The starting design is a 90-residue helical minibinder against a KaiB domain-containing protein from Actinomycetes.

Target sequence: MTTYSFVLYVAGQTQRSHEALENLRSLCEARLRGYYELTVVDAVERPELAERWRILATPTVVRLRPEPQRRVIGDLSDLHRAALALGLPNLDEFGGA

Starting design: GKEEIKKEFKEVIKVFIKVAKKKGNKNAEKRLKKILKEDYDEPSQVGIIKAYAYELLDDGEEIVKKFKKAYNKNKIEGLKLVKELLKKEL

In silico complex, binder last:
């Protein structure tokens, strides 16, 4: 079983930042059943991290694991498109056997 | 097709750079110049446009709504619309 690892970059404590996090969390819960780690980085509070990781627009989610690394720019409101872009398993792949 | 959409997207970014300069937002200007040097798929282009409208424009939410409505009907026309709306900030 592979543990996925994500970092969500946002800019400030805005409604848009909260919606992006909610979208990502919902997606990860639906597709990964809790087998993931999620960290939120506020680029206003930590601009050196956003620069180091070359975050050019927020929100941006970075899948660190599994490799290869993937990045998706946007608020993840289209959950099916986001799941495909992040390489998440189909719902049936997480079935009980 | 895709080449035309990419060309129009880059034109929007060029106007965003001018807006960032006018507002004295050097960090946004620097990031936008890097964006201009890269290629992005269409969902990323939309995400970038929304992000900078919110960061740089007082009426960013209104502009994003207009952009999305036009873009959903015709991608080129949506990009041209947001470009013209941004020019009003100059």
């Amino acid at each position: 079983m592979t543990t996925y690892s994500f970092v969500l970059y946002v800019a400030g404590q805005t409604q848009r930042s909260h919606e992006a996090l909610e979208n990502l969390r919902s997606l990860c819960e639906a597709r990964l059943r809790g087998y993931y780690e999620l960290t939120v980085v506020d680029a206003v509070e930590r601009p050196e991290l956003a620069e180091r990781w070359r975050i050019l627009a927020t929100p941006t989610v970075v899948r660190l694991r599994p490799e290869p690394q993937r990045r998706v720019i946007g608020d993840l409101s289209d959950l099916h498109r986001a799941a495909l872009a992040l390489g998440l398993p189909n719902l049936d792949e997480f079935g009980g056997a | 097709g895709k080449e035309e959409i990419k060309k129009e997207f880059k034109e929007v970014i060029k106007v965003f750079i001018k807006v960032a300069k006018k507002k004295g937002n050097k960090n946004a200007e620097k990031r936008l110049k890097k964006i201009l040097k890269e290629d992005y798929d269409e969902p990323s282009q939309v995400g970038i446009i929304k992000a900078y409208a919110y960061e740089l424009l007082d009426d960013g939410e209104e502009i994003v709504k207009k952009f999305k409505k036009a873009y959903n009907k015709n991608k080129i026309e949506g990009l041209k619309l947001v470009k013209e709306l941004l020019k009003k900030e100059l």

The binder's second helix rests R31, K34 and I35 on target loop residue L56, with K34 close to the like charge of target R54. Y40, from a binder loop, joins S44 and I48 of the third helix on target strand residue I73. Along that same helix, P43 touches target R81, K50 forms a salt bridge with target D75, and Y52 lies on target A57 while hydrogen bonding to the backbone of target L56. Y54 and the fourth helix's E61 meet target R16, by packing and by a salt bridge respectively.

All structures and binding effects here are a prediction model's estimates, not measurements. Each round mutates the parent, meaning the best design so far, and mutations always refer to the binder.

## Round 1: S44V/G47Y

Both positions are in the third helix, where S44 lies against target I73 and G47 grazes target I73 and G74. The modelled interaction loses a great deal of strength against the parent, and no reliable pose emerges. A tyrosine may not fit where glycine faces the target so closely, though the branched valine could also be responsible. The parent stays.

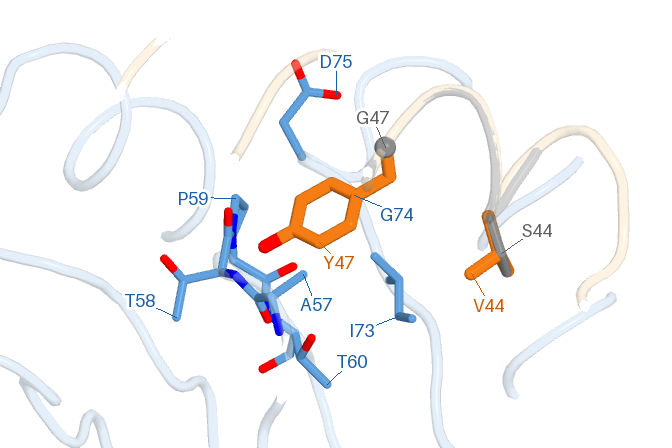
S44V/G47Y overlaid on the parent's pose near target I73, G74 and D75, with old side chains gray, new ones orange and target residues blue. The close-ups each come from a single predicted structure, whose polar contacts are dashed; the discussion ignores those that don't recur across predictions.

## Round 2: P43L/A51S

In the third helix, P43 touches target R81, and A51 only brushes target A57 and T58. Against the parent, this variant wins on predicted affinity.

L43 keeps the R81 contact and also reaches target V72. S51 hydrogen bonds to the backbone of target T58, and S44 gains a bond to the backbone of target I73. More nonpolar contact and better polar anchoring could both contribute. Both mutations carry forward.

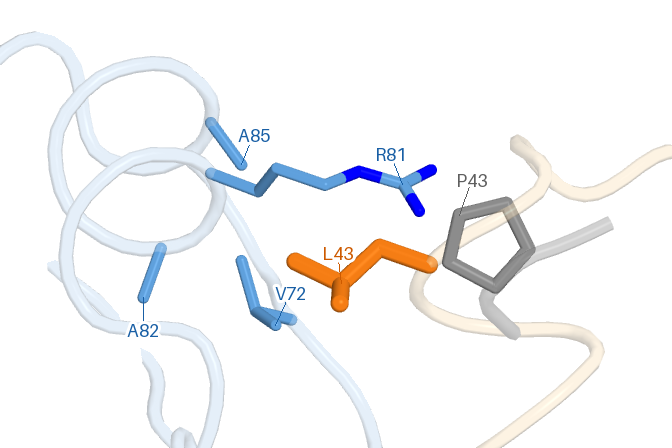
P43L beside target V72, R81, A82 and A85.

## Round 3: V19I/K34E

V19, in the first helix, has no lasting target contact, while K34 rests on target L56. Predicted binding after V19I/K34E is about the same.

I19 stays out of the interface. E34 keeps the L56 contact and pairs with target R54, K30 pairs with target E51, and S51 settles against target A57. However, L43 leaves target V72 and S44 loses its backbone bond, so gains and losses may cancel. Neither mutation is kept.

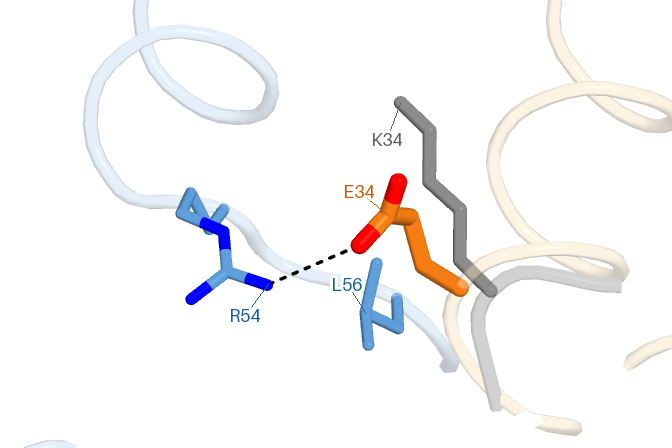
K34E beside target R54 and L56.

## Round 4: S51A

This reversion removes the hydroxyl that bonds to the backbone of target T58. Computationally, the binder carrying S51A binds very unfavorably compared with the parent.

The pose shifts, and alanine makes only glancing contact with target A57 and T58. Because the mutation comes alone, it shows that the parent depends on S51, probably because the hydrogen bond fixes the third helix against the target loop. Serine stays.

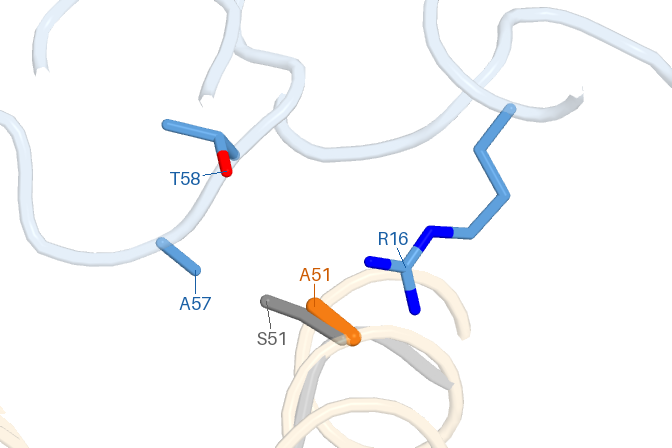
S51A with target R16, A57 and T58.

## Round 5: R31V/S44L

R31 lies on target L56 and S44 on target I73, each also hydrogen bonding to that residue's backbone. When R31V/S44L is introduced into the parent, predicted binding declines sharply.

The complex has no dependable pose. Neither new side chain can hydrogen bond, and valine shortens one position while leucine enlarges the other. Either change could unseat the binder, and both are dropped.

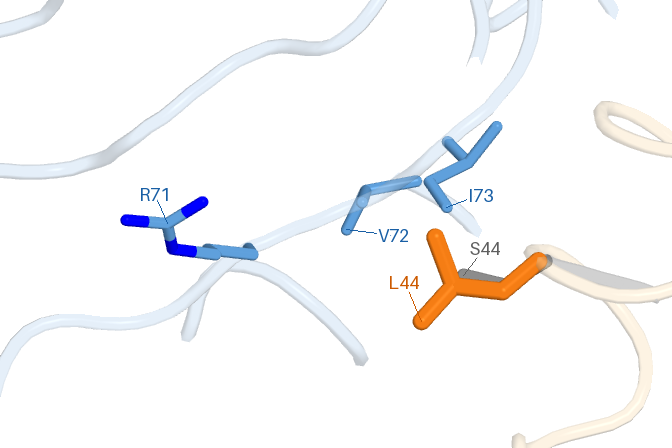
S44L overlaid on the parent's pose near target R71, V72 and I73.

## Round 6: I35W/S44L

I35 contacts target L56 from the second helix, and S44 again gives up its bonded position at target I73. Compared with the parent, I35W/S44L is predicted to reduce affinity greatly.

Again the binder cannot be placed with confidence. S44L is common to this round and the previous one, which makes it a suspect, but a bulky tryptophan could crowd L56 by itself. The parent is unchanged.

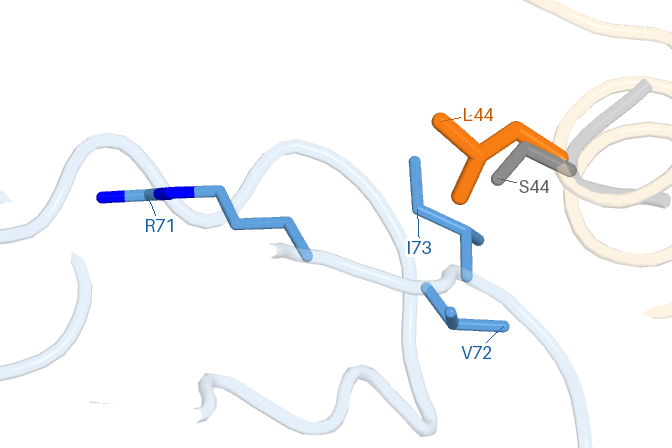
S44L superimposed on the parent's pose, with target R71, V72 and I73.

## Round 7: R31M/Y40L

R31 provides packing and a backbone hydrogen bond at target L56, and the loop residue Y40 covers target I73. The modelled interaction is far weaker than the parent's.

M31 merely skims target I55 and L56, L40 has no consistent contact, and S44 loses its backbone bond. Methionine lacks arginine's hydrogen bond donors and leucine lacks tyrosine's reach, so two contacts seem to loosen at once. Both are discarded.

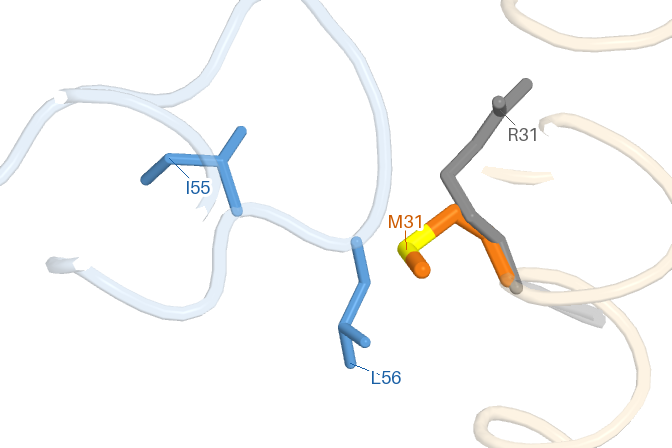
R31M beside target I55 and L56.

## Round 8: K34E

The charge reversal now comes alone, replacing the lysine that rests on target L56. Against the parent, the variant roughly ties on predicted affinity.

E34 still touches L56, but forms no salt bridge with target R54 this time, and S44 loses its backbone bond. The side chain's nonpolar stem probably supplies the L56 contact whichever charge it carries. K34 remains.

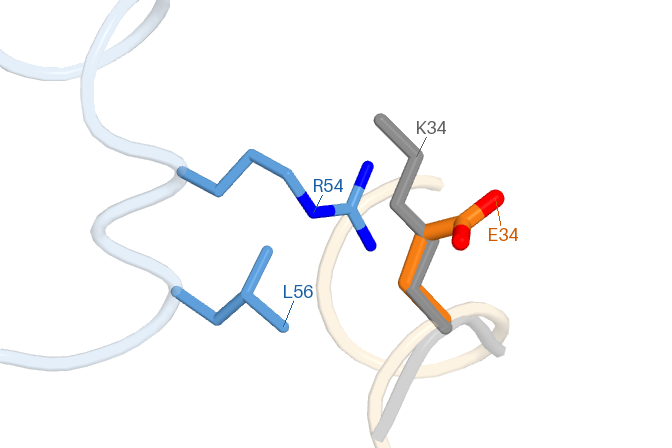
K34E with target R54 and L56.

## Round 9: I48V

I48, in the third helix, sits against target I73. Predicted binding after I48V is stronger.

Valine touches the same target residue, so the contacts do not explain the gain. Perhaps removing one carbon lets the helix seat more comfortably while keeping a branched, nonpolar surface against I73. The variant becomes the parent.

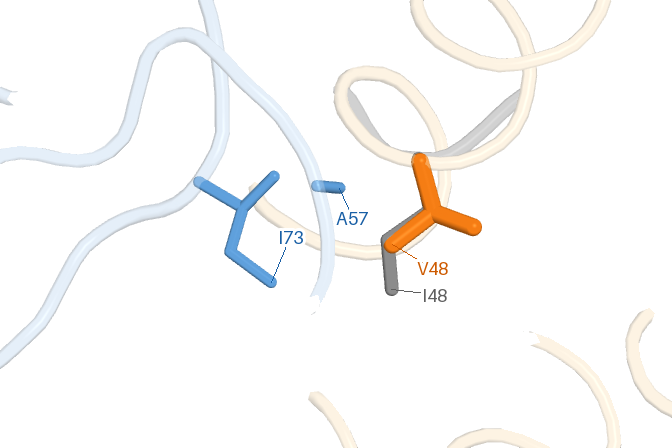
I48V between target A57 and I73.

## Round 10: K34E

The same reversal is tried on the new parent, where K34 still contacts target L56. Computationally, the variant binds comparably to the parent.

E34 keeps that contact, and both it and binder E38 form salt bridges with target R54. These pairs bring no clear predicted benefit, perhaps because water competes well for charges at the edge of an interface. The mutation is not kept.

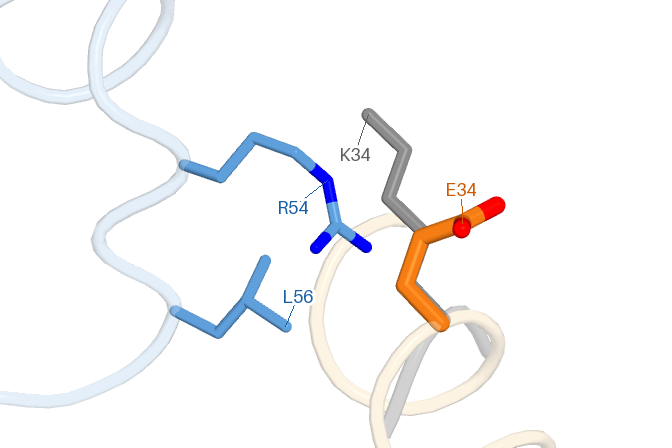
K34E next to target R54 and L56.

## Round 11: D41F/V48L

The loop residue D41 only grazes target A85, while V48 lies on target I73. When D41F/V48L is introduced, predicted binding falls steeply.

No trustworthy pose results. Leucine's different branching may fit poorly at a site where valine outdid isoleucine, but exchanging a loop aspartate for an aromatic ring could be disruptive too. The parent stays.

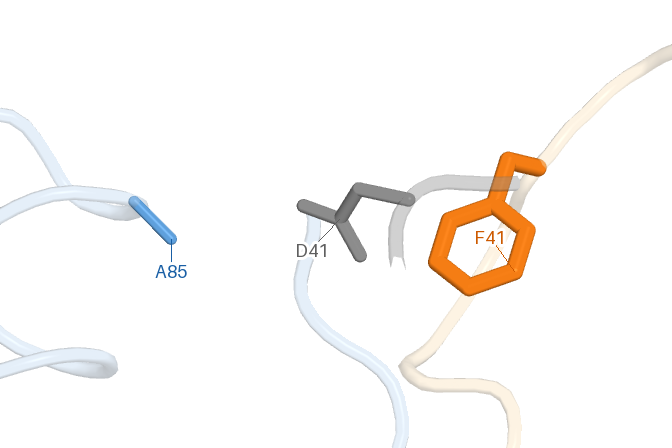
D41F overlaid on the parent's pose near target A85.

## Round 12: R31E

In this parent, R31 of the second helix leans on target L56. R31E is predicted to reduce affinity by a large margin.

Glutamate hardly reaches target I55 and L56. This single mutation shows that position 31 matters. Together with the valine and methionine variants, it suggests a need for arginine's long reach and its ability to donate a hydrogen bond to the loop backbone. R31 is retained.

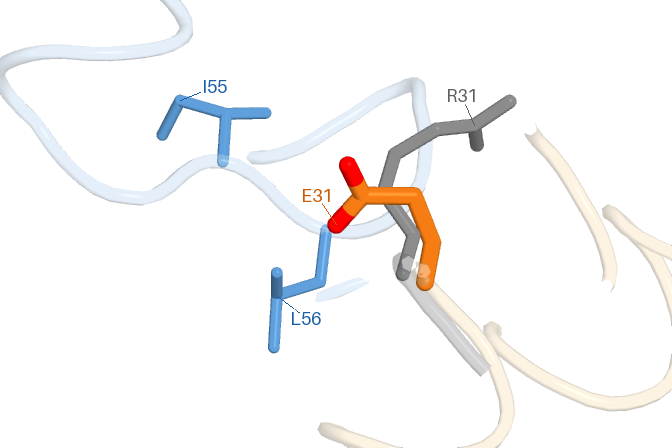
R31E beside target I55 and L56.

## Round 13: Y52F/K68L

Y52 lies on target A57 and hydrogen bonds to the backbone of target L56. K68, in the fourth helix, has no regular target contact. The modelled interaction gains strength over the parent.

F52 keeps the A57 contact, and R31 now bonds to the L56 backbone. L68 stays off the target, and binder K75 no longer sits near the like charge of target R81. The tyrosine hydroxyl appears dispensable, perhaps because R31 satisfies the backbone instead. The gain cannot be assigned to either mutation alone, and both carry forward.

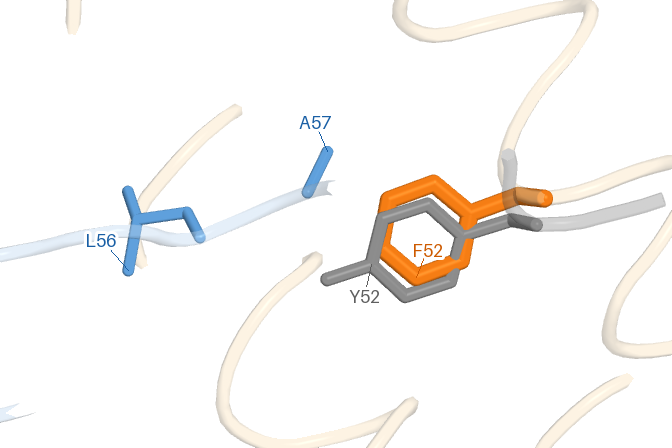
Y52F beside target L56 and A57.

## Round 14: I35V/G47S

I35 rests on target L56, and G47 lightly touches target I73 and G74. Against the parent, the variant loses on predicted affinity.

V35 still contacts L56, and S47 both touches target I73 and bonds to its backbone. K30 pairs with target E51, and S51 meets target A57. But S44 loses both its contacts with I73, and L43 leaves target V72. A side chain at 47 may push the start of the helix away, although the shorter V35 could contribute. Neither is kept.

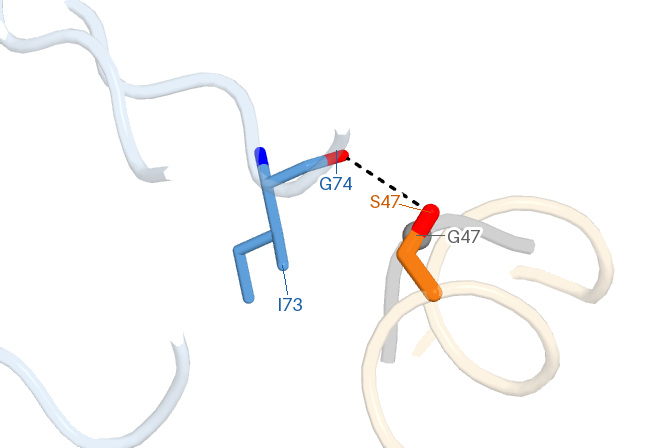
G47S beside target I73 and G74.

## Round 15: S44E/E61R

S44 touches and hydrogen bonds to target I73, and E61 forms a salt bridge with target R16. Predicted binding after S44E/E61R is much weaker.

E44 only skims target R71, V72 and I73, R61 has no stable partner, and L43 loses target V72. Glutamate is probably too large for the serine's place, while R61 replaces an attraction to R16 with a like charge. The parent stands.

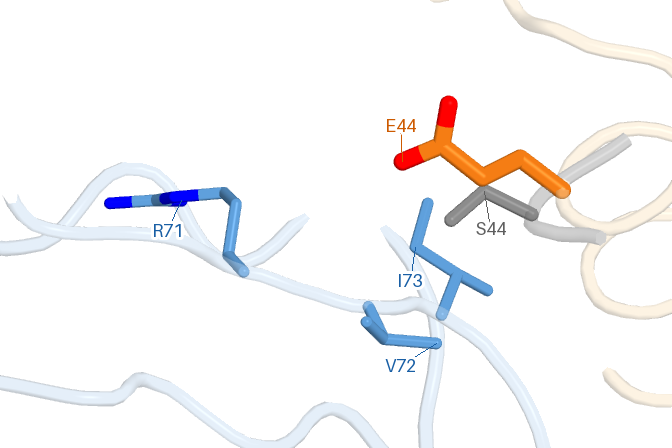
S44E along target R71, V72 and I73.

## Round 16: F52L

The ring of F52 lies against target A57. Computationally, the binder carrying F52L binds unfavorably compared with the parent.

Leucine makes only marginal contact with A57. Tyrosine and phenylalanine both cover this small residue, so the position seems to need the reach and flat face of an aromatic ring. F52 stays.

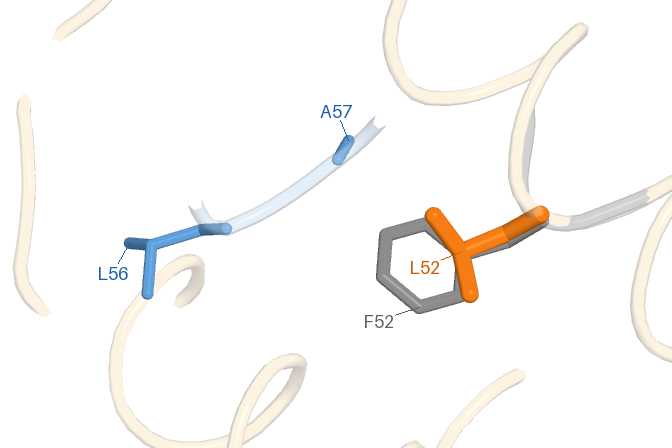
F52L beside target L56 and A57.

## Round 17: K50H

K50, in the third helix, forms a salt bridge with target D75. When K50H is introduced, predicted binding declines heavily.

H50 instead contacts and hydrogen bonds to target R16, while Y54 and E61 both lose their hold on that arginine. Shorter and mostly uncharged, histidine appears to give up D75 and also displace R16's existing partners. Lysine is retained.

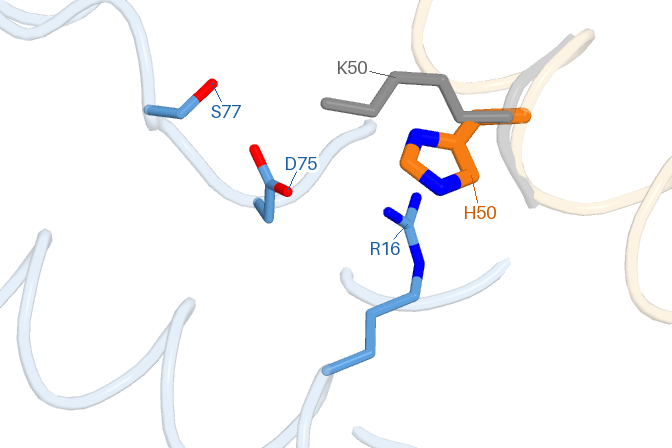
K50H among target R16, D75 and S77.

## Round 18: K34A/E61T

K34 touches target L56, and E61 pairs with target R16. Compared with the parent, K34A/E61T is predicted to roughly preserve affinity.

Even alanine reaches L56, while T61 makes no persistent contact. Unless the mutations offset each other, the E61 salt bridge contributes little. That points toward S44E, or the added positive charge of R61, as the trouble in round 15. The parent is unchanged.

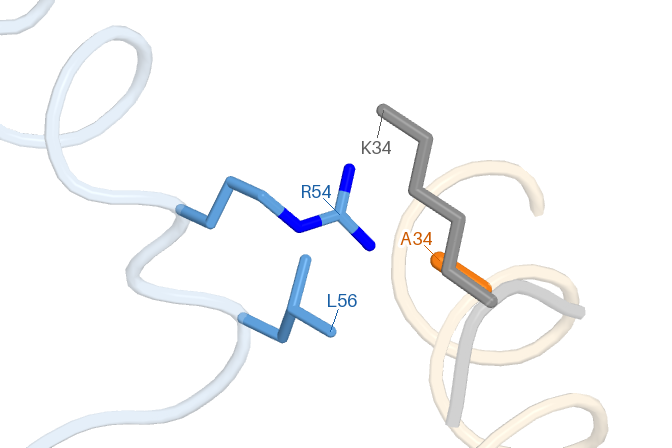
K34A with target R54 and L56.

## Round 19: K34H/D41E

K34 rests on target L56, and D41 has no consistent contact in this parent. The modelled interaction keeps about the parent's strength.

H34 maintains the L56 contact, and E41 brushes target R71 and V72. Binder E42 gains a salt bridge with target R81, but binder K75 also comes near that arginine, possibly cancelling the benefit. Neither mutation is kept.

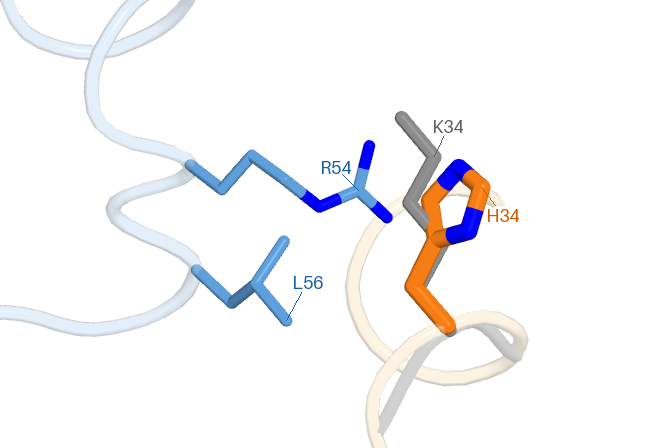
K34H beside target R54 and L56.

## The resulting design

The best design is the round 13 variant, carrying P43L/I48V/A51S/Y52F/K68L. It is predicted to bind far better than the starting design, with a confidently modelled interface.

Final sequence: GKEEIKKEFKEVIKVFIKVAKKKGNKNAEKRLKKILKEDYDELSQVGVIKSFAYELLDDGEEIVKKFLKAYNKNKIEGLKLVKELLKKEL

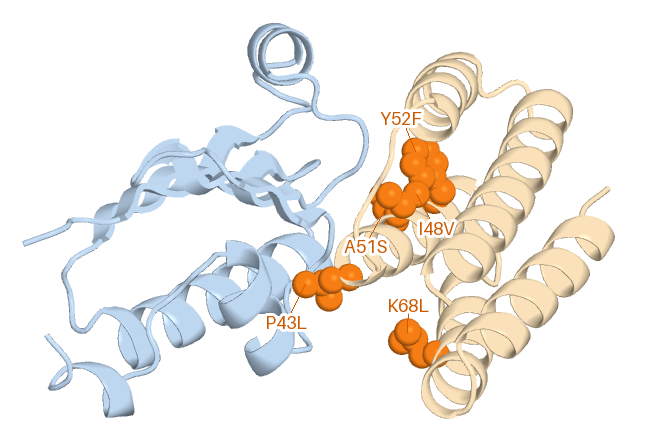
The whole final complex, with the target pale blue, the binder pale orange and side chains that differ from the start as orange spheres.

## What this target wants

The predictions favor a binder that grips both the target's L56 to T58 loop and its V72 and I73 strand. At the loop, they favor arginine at binder position 31, an aromatic ring at 52 over target A57, and serine at 51 to bond with the backbone of target T58. I35 adds nonpolar contact with target L56. Lysine at 50 is favored for its salt bridge to target D75, leaving Y54 to lie against target R16.

At the strand, the predictions favor a compact surface of S44, G47 and V48, flanked by Y40 and L43. Every variant that enlarges 44 or 47 has weaker predicted binding, although each carries a second mutation. Added bulk here is best avoided, as is giving up the side chain chemistry at 31, 50 or 51, or the ring at 52.

Position 34 tolerates lysine, glutamate, alanine and histidine, and the salt bridge from 61 appears optional. Extra charge pairs around the rim, including those to target R54, bring no clear predicted gain. The predictions favor close fit and well-placed hydrogen bonds to the target's backbone.